# Reading a minibinder's interface with a phosphohydrolase-associated domain

Let's begin with the surface our binder covers: a patch of helices and some adjoining loop on a phosphohydrolase-associated domain-containing protein from Actinomycetota. Facing it is a helical minibinder of 65 residues.

Here is the target: MSWADRIAYVCHDFEDAVHADIVTLDDLPAVVLDRCGPRRSTWLSAFIQGVVEGSVAAGRVAMSEPLAEALAAFRSLNYERIYLRPESLAQGRAVVSVLQGLVEHFAARPERIPGSDSPDPSGIEALHRSIAYVAGMTDRFACQAAIDELHWPEQELPRGLDAHHPRTV

And here is the starting binder: SPPSEKQRKFMMEFVKAAAEKKKDDPDVAKFLETGEITVDSLRRFLSKNSSKFGFLSFAFLVLFN

This is the structural model for those sequences.
Amino acid sequence: MSWADRIAYVCHDFEDAVHADIVTLDDLPAVVLDRCGPRRSTWLSAFIQGVVEGSVAAGRVAMSEPLAEALAAFRSLNYERIYLRPESLAQGRAVVSVLQGLVEHFAARPERIPGSDSPDPSGIEALHRSIAYVAGMTDRFACQAAIDELHWPEQELPRGLDAHHPRTV
Amino acid sequence: SPPSEKQRKFMMEFVKAAAEKKKDDPDVAKFLETGEITVDSLRRFLSKNSSKFGFLSFAFLVLFN
């Protein structure tokens, strides 16, 4: 089950990225095309069979060596082209900037944290309370707090944090 | 440019605080135990916790760099 989930995520992420025009099918690693075929259904079947065959050969849960190489190449492509692409890194930096701003703001103004029982926390205690408060926020709430408390320009907020959930309306 | 050591430390403390609120998830529990973020754990977080994990996954990507 754990192997099957890992295999499915790699294949799903690449196919989603193709549909989002982040990569093309021609970007599929040659070793994946050669050993697993050209489509998600063939990739899933090949990788699952690779776990079955590898586990029989090893006497424990394992991937066969040829399919382990193919899976490693597939994961490496997804890492380089999808997870660490420039747009993803820029979003990550925007998220860090917003979170740092919010934490600094509430650490300096602990009275603005709802339900504070301590009358005047200071130093590290104020910082820890601020981190806990901000870490409990939803994406939507954090973005609104950045607008309201930090006067963050709406156009500079991180976008696409809920990647690719289509809206029906 | 890569994040400073101060930013990485800040983000690790933030991510741990957020993870404590979700420690019922096995991937979150493993992160809290080991302090390590892998591509597989990050991908699983994205598929299960997209709104909250969106914030964490971008922060994790910055920590990886």
């Amino acid at each position: 089950m754990s192997w099957a989930d890992r295999i499915a995520y790699v294949c799903h992420d690449f196919e989603d990225a193709v549909h989002a025009d982040i990569v093309t099918l021609d970007d599929l690693p040659a070793v994946v095309l050669d050993r697993c075929g050209p489509r998600r259904s063939t990739w899933l079947s090949a990788f699952i069979q690779g776990v079955v065959e590898g586990s029989v050969a090893a006497g424990r849960v394992a991937m066969s060596e040829p399919l382990a190489e193919a899976l490693a190449a597939f994961r490496s492509l997804n890492y380089e082209r999808i997870y660490l692409r420039p747009e993803s890194l820029a979003q990550g930096r925007a998220v860090v900037s917003v979170l740092q701003g919010l934490v600094e703001h509430f650490a300096a103004r602990p009275e603005r944290i709802p339900g504070s029982d301590s009358p005047d926390p200071s130093g590290i205690e104020a910082l820890h309370r601020s981190i806990a408060y901000v870490a409990g926020m939803t994406d939507r709430f954090a973005c609104q707090a950045a607008i309201d408390e930090l006067h963050w320009p709406e156009q500079e907020l991180p976008r696409g944090l809920d990647a690719h959930h289509p809206r029906t309306v | 440019s890569p994040p400073s050591e101060k930013q990485r430390k800040f983000m690790m403390e933030f991510v741990k605080a957020a993870a404590e609120k979700k420690k019922d998830d096995p991937d979150v529990a493993k992160f809290l135990e080991t302090g390590e973020i892998t591509v597989d754990s990050l991908r699983r977080f994205l598929s299960k916790n997209s709104s909250k994990f969106g914030f964490l996954s971008f922060a994790f990507l910055v920590l990886f760099n």

Every structure and binding effect we discuss is predicted by computation, and none is measured in a laboratory. All mutations are in the binder. Each mutant is built on the incumbent, the best design so far, and compared with it.

## 1. R43→N

We begin with R43→N, which is predicted to bind worse. From the binder's third helix, R43 lies against target Y9 and Y83 and forms a salt bridge with target D13. Asparagine is shorter and neutral, so it probably supplies neither the reach nor the charge. That is an inference, since the mutant cannot be placed reliably on the target.

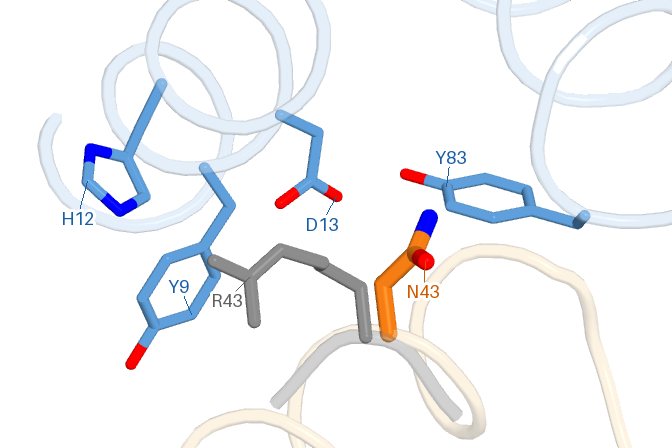
R43→N laid onto the earlier pose, with the old side chain gray, the new one orange, and target Y9, H12, D13 and Y83 blue. In every panel, a dashed line is a polar contact in that particular model; only those that persist from model to model count as bonds in the text.

## 2. E13→F

E13→F is computed to be unfavorable. Binder E13, in the first helix, only grazes target I131. You might expect phenylalanine to suit an isoleucine neighbor, but no dependable binding arrangement emerges, and so faint an original contact does not explain why.

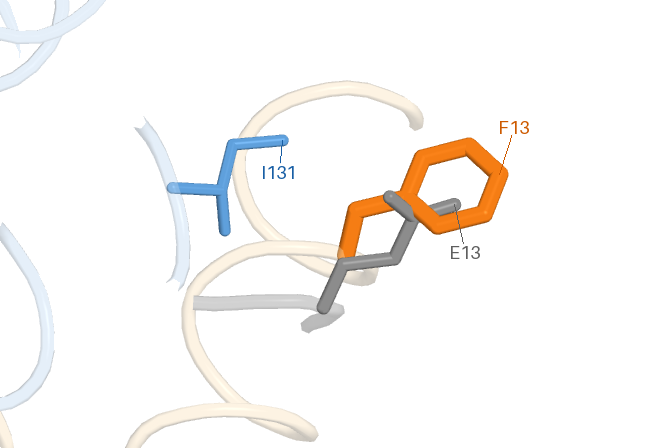
E13→F beside target I131.

## 3. S51→D

With S51→D, the modelled interaction gets weaker. This serine in the third helix just brushes target D139. An aspartate could bring like charges together, so repulsion is a plausible cause, although where the new side chain sits is uncertain.

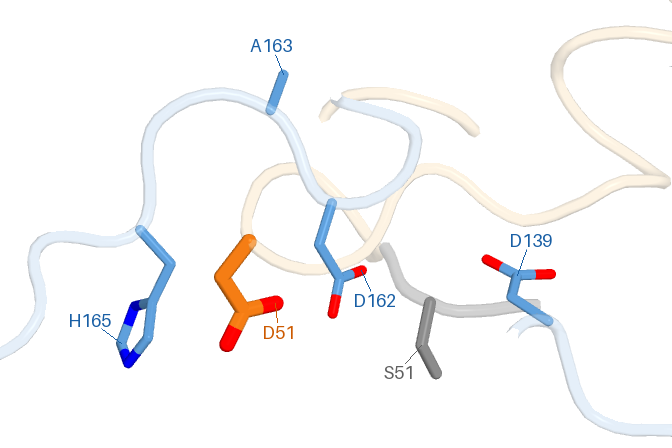
S51→D laid onto the earlier pose, with target D139, D162, A163 and H165.

## 4. Q7→M

Next comes Q7→M, and it ranks worse. Binder Q7 reaches from the first helix to hydrogen-bond with target Q100. Methionine is similar in length but has no amide. We lack a trustworthy model of the mutant complex, but losing that polar pairing is a likely cost.

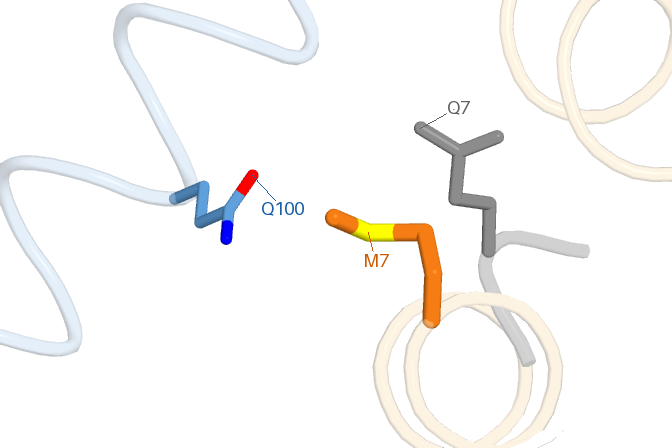
Q7→M beside target Q100.

## 5. F10→N

The F10→N mutant is expected to be a weaker binder. Binder F10, also in the first helix, rests its ring on target L99, Q100 and V103. A small, polar asparagine would presumably cover this largely hydrophobic patch poorly, and the mutant finds no convincing position on the target.

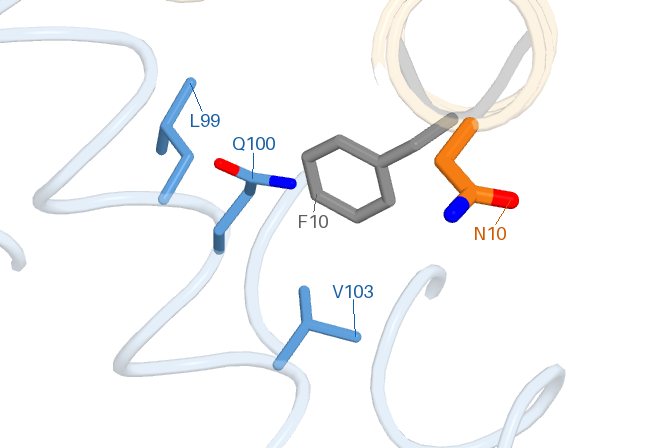
F10→N laid onto the earlier pose, with target L99, Q100 and V103.

## 6. P2→R/F14→K/K21→R

Now a combination, P2→R/F14→K/K21→R, which is predicted to bind far worse. Binder P2, in the opening loop, skims target R93. In the first helix, F14 presses against target L99, V134 and A135, and K21 against target A135 and G136. The new contacts are unresolved. Putting a charge where F14 meets hydrophobic side chains is the natural suspect, but we cannot separate the mutations.

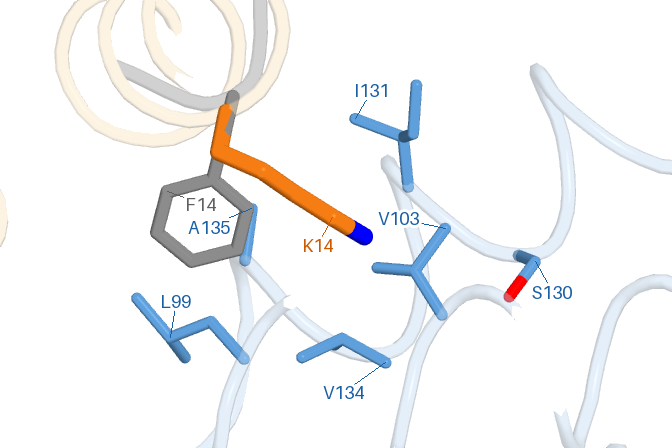
F14→K laid onto the earlier pose, with target residues including L99, V103, V134 and A135.

## 7. F10→W/V39→L/F55→R

F10→W/V39→L/F55→R ranks worse. It enlarges both binder F10 and V39, which touches target Y79 from the third helix. It also replaces F55, whose ring extends from the fourth helix to target V95, L99, D139, A142 and L161. Arginine might in principle pair with that aspartate, but the other neighbors are nonpolar. With no secure placement for this mutant, crowding and lost hydrophobic packing both remain possible.

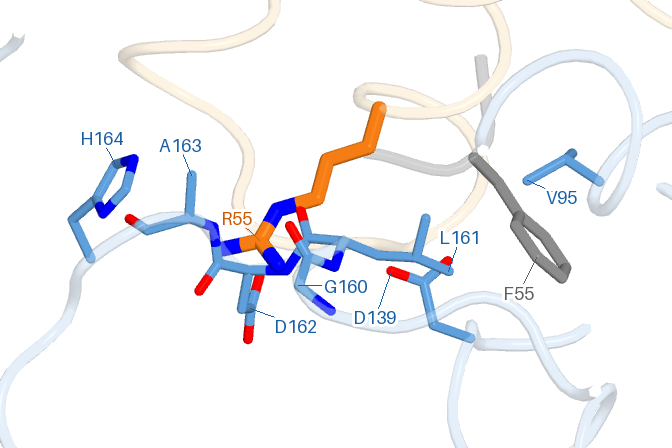
F55→R laid onto the earlier pose, with target residues including V95, D139 and L161.

## 8. F10→L/K21→I/F55→K

Under F10→L/K21→I/F55→K, the modelled interaction gets much weaker. The binder gives up the rings that both meet target L99, along with the lysine lying on target A135 and G136. How it would then dock is unclear. Reduced packing and a charge at binder position 55 could both contribute, though neither is tested alone.

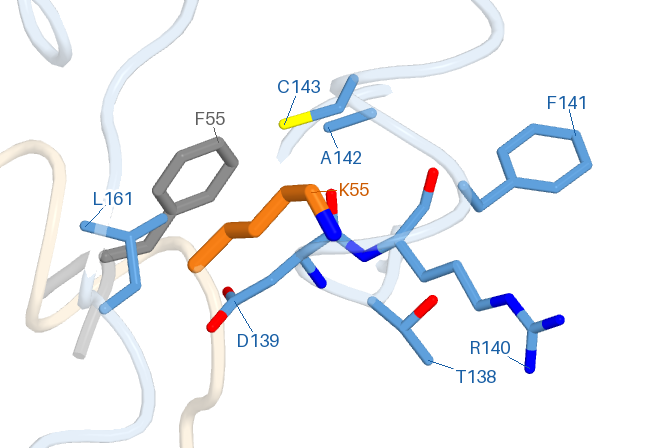
F55→K laid onto the earlier pose, with target residues including D139, A142, C143 and L161.

## 9. P3→E/A18→D/K52→T

P3→E/A18→D/K52→T is computed to be unfavorable. The binder's loop residue P3 hardly reaches target R93, and its K52, in the third helix, has no lasting partner. Binder A18, in the first helix, sits against target A135. A larger, charged aspartate may fit poorly there, but the mutant's geometry is too uncertain to tell.

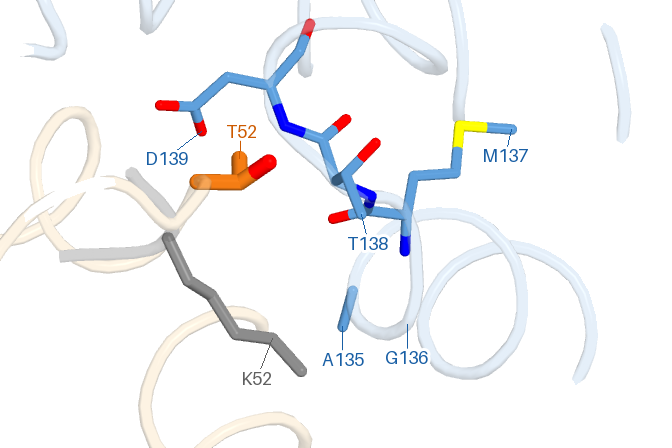
K52→T laid onto the earlier pose, with target A135 through D139.

## 10. P2→E/G54→S/F58→V

We expect a weaker binder from P2→E/G54→S/F58→V, according to the prediction. The loop residues make only glancing contacts, P2 with target R93 and G54 with target D139 and L161. F58, in the fourth helix, spreads over target Q91, G92, V95 and L161. Valine may be too small to cover that surface, though the new contacts are unknown and the other mutations may matter.

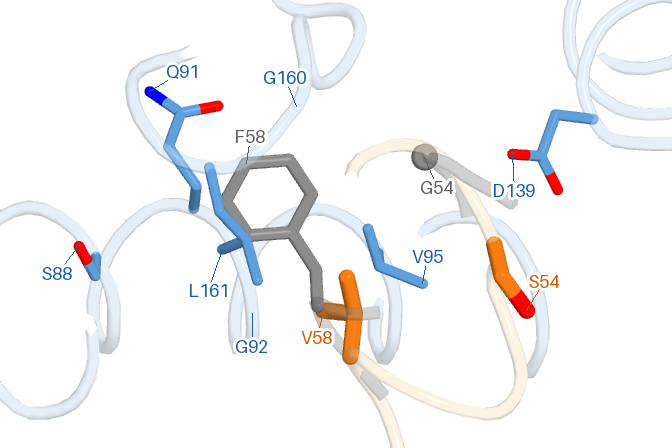
F58→V and G54→S with target S88, Q91, G92, V95, D139, G160 and L161.

## 11. F10→M/F14→Q/K52→R

F10→M/F14→Q/K52→R is predicted to bind worse. Binder position 52 keeps its charge and has no steady contact to lose. Meanwhile, the first helix loses the rings covering target L99, V103 and V134. No clear bound structure results, but flexible methionine and polar glutamine are plausibly poor substitutes.

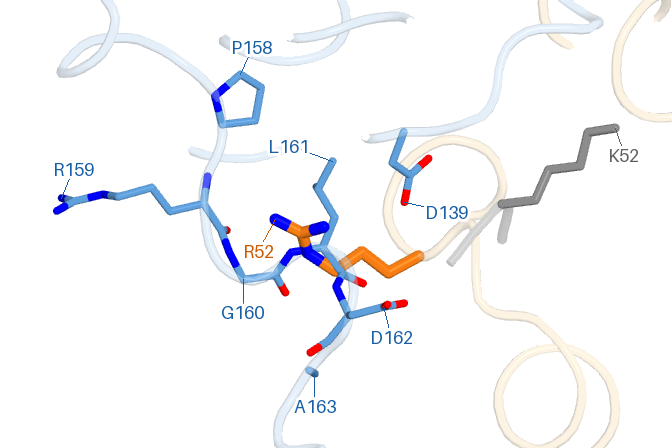
K52→R laid onto the earlier pose, with target D139 and P158 through A163.

## 12. P2→L/F55→N/F58→Y

The modelled interaction weakens with P2→L/F55→N/F58→Y. Besides changing the peripheral proline, this puts a small amide where binder F55 meets target V95, L99 and L161, and adds a hydroxyl to the ring over target G92. Either polar group could be costly to bury, although the complex is too poorly defined to show it. The starting design remains the incumbent.

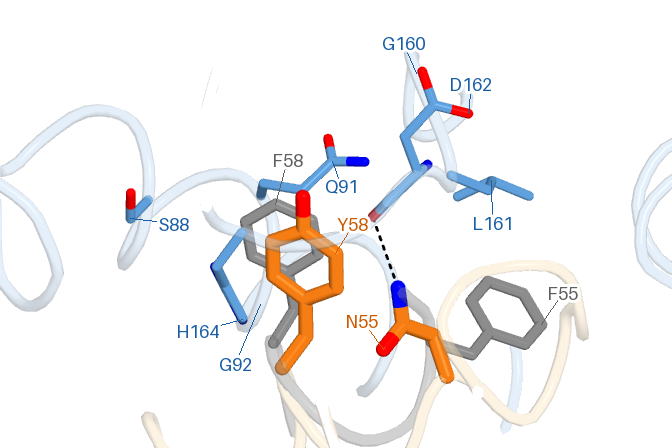
F55→N and F58→Y with target residues including S88, Q91, G92 and L161.

## 13. A17→D/R44→A/F58→L

A17→D/R44→A/F58→L ranks better and becomes the incumbent, carrying all three mutations forward. In the first helix, D17 grazes target I131 and A135, as the alanine does, and now A132 too. In the third, R44's faint touch on target Y9 gives way to A44 resting on target V169. Binder L58 keeps target Q91, G92 and L161 but loses V95.

Notice that the whole binder shifts. Its E13 now hydrogen-bonds to target H128 and lies on I131, and its S47 hydrogen-bonds to the backbone of target T168. In exchange, binder M11, V39 and D40 let go of target V96, Y79 and R75, respectively. We cannot assign the gain to any one mutation.

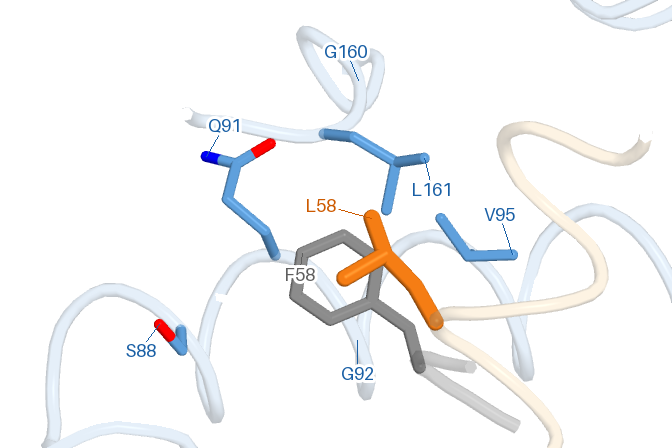
F58→L with target S88, Q91, G92, V95, G160 and L161.

## 14. S50→M

S50→M is computed to be unfavorable, so the incumbent stays. The serine, in the third helix, lightly touches target L161 and H165, and methionine settles more fully against that leucine. Elsewhere, however, binder S47 loses its hydrogen bond to target T168, and binder L61 leaves target L84. The local gain seems not to repay those losses.

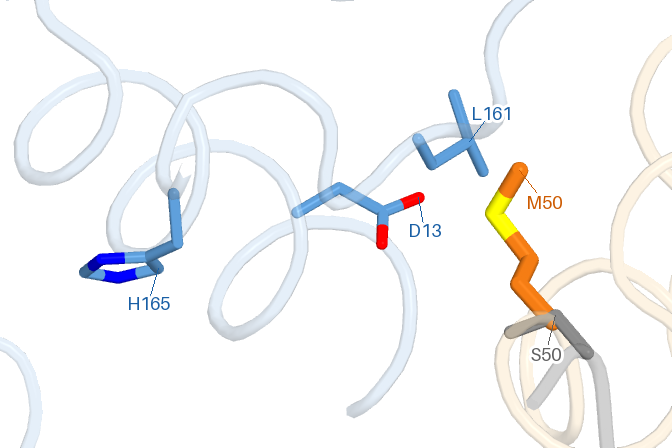
S50→M with target D13, L161 and H165.

## 15. L58→F

L58→F, which restores the starting residue, is predicted to bind far better and takes over as incumbent. The ring keeps target Q91 and G92 and trades L161 for S88, H164 and H165. Binder M11 regains target V96, and binder A59 and L63 close in on target G92. Binder F55, L61 and V62 lose contact with target G160, L84 and G92, respectively.

Here a single mutation earns the credit. Glycine leaves an open spot on the target's helix, and a broad, flat ring probably covers it better than leucine. This also suggests that mutant 13 advances despite its leucine.

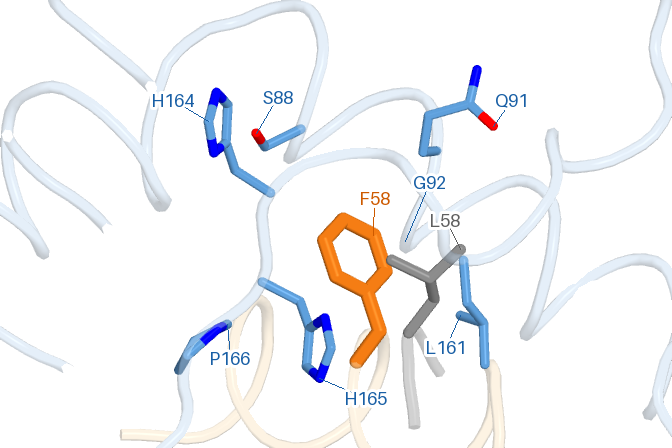
L58→F with target S88, Q91, G92, L161, H164, H165 and P166.

## 16. P2→L/D17→A/A44→S

The P2→L/D17→A/A44→S mutant is expected to be a stronger binder, and its mutations are kept. Binder positions 2 and 44 have no persistent target contact before or after. Binder D17, by now resting on target I131, returns to an alanine that only skims target I131 and A135. Removing a charge beside isoleucine may help, as may alanine's preference for helices, but the contacts do not settle the matter.

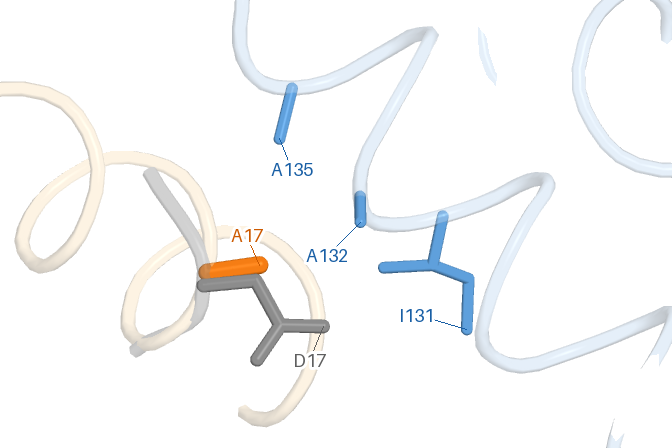
D17→A with target I131, A132 and A135.

## What this target wants from a binder

Mutant 16 is the best of the series and ranks far better than the start. Its sequence is: SLPSEKQRKFMMEFVKAAAEKKKDDPDVAKFLETGEITVDSLRSFLSKNSSKFGFLSFAFLVLFN

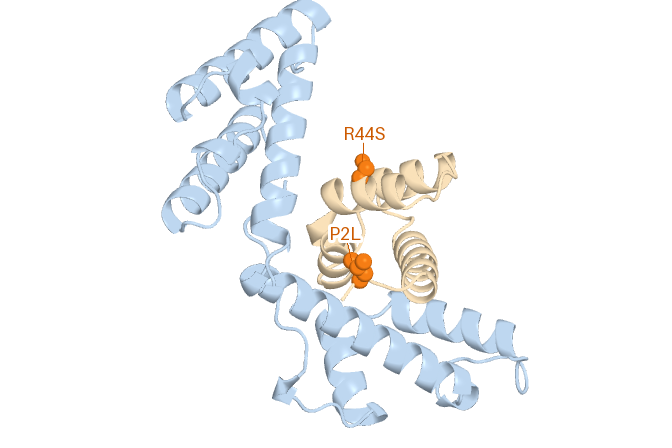
The final complex, with the target pale blue, the binder pale orange, and side chains that differ from the start as orange spheres.

The net change is just P2→L/R44→S. The final interface is confidently predicted, yet neither residue makes a steady contact, so direct interactions do not explain the gain. Every design that beats the start lacks binder R44, but that change is never isolated.

The predictions favor a core of binder phenylalanines. In the first helix, F10 and F14 cover target L99 and V103, with binder M11 alongside on target V96. In the fourth, F55 meets target V95, D139, C143 and P158, while F58 lies across target Q91 and G92 and reaches L161, H164 and H165. Single mutations support phenylalanine over asparagine at position 10 and over leucine at 58. The case for F14 and F55 rests on combinations.

Around that core, the favored design sets nonpolar A59, V62 and L63 along the target helix bearing G92. The backbones of binder L61 and V62 hydrogen-bond to target Y79, and binder K21 hydrogen-bonds to the backbone of target A132. The predictions also favor keeping binder Q7, E13 and R43, the last now lying on target Y79.

They disfavor charged or small polar replacements for the core rings, an aspartate at binder position 51 near target D139, and a methionine at binder position 50, whose added packing comes with lost contacts elsewhere.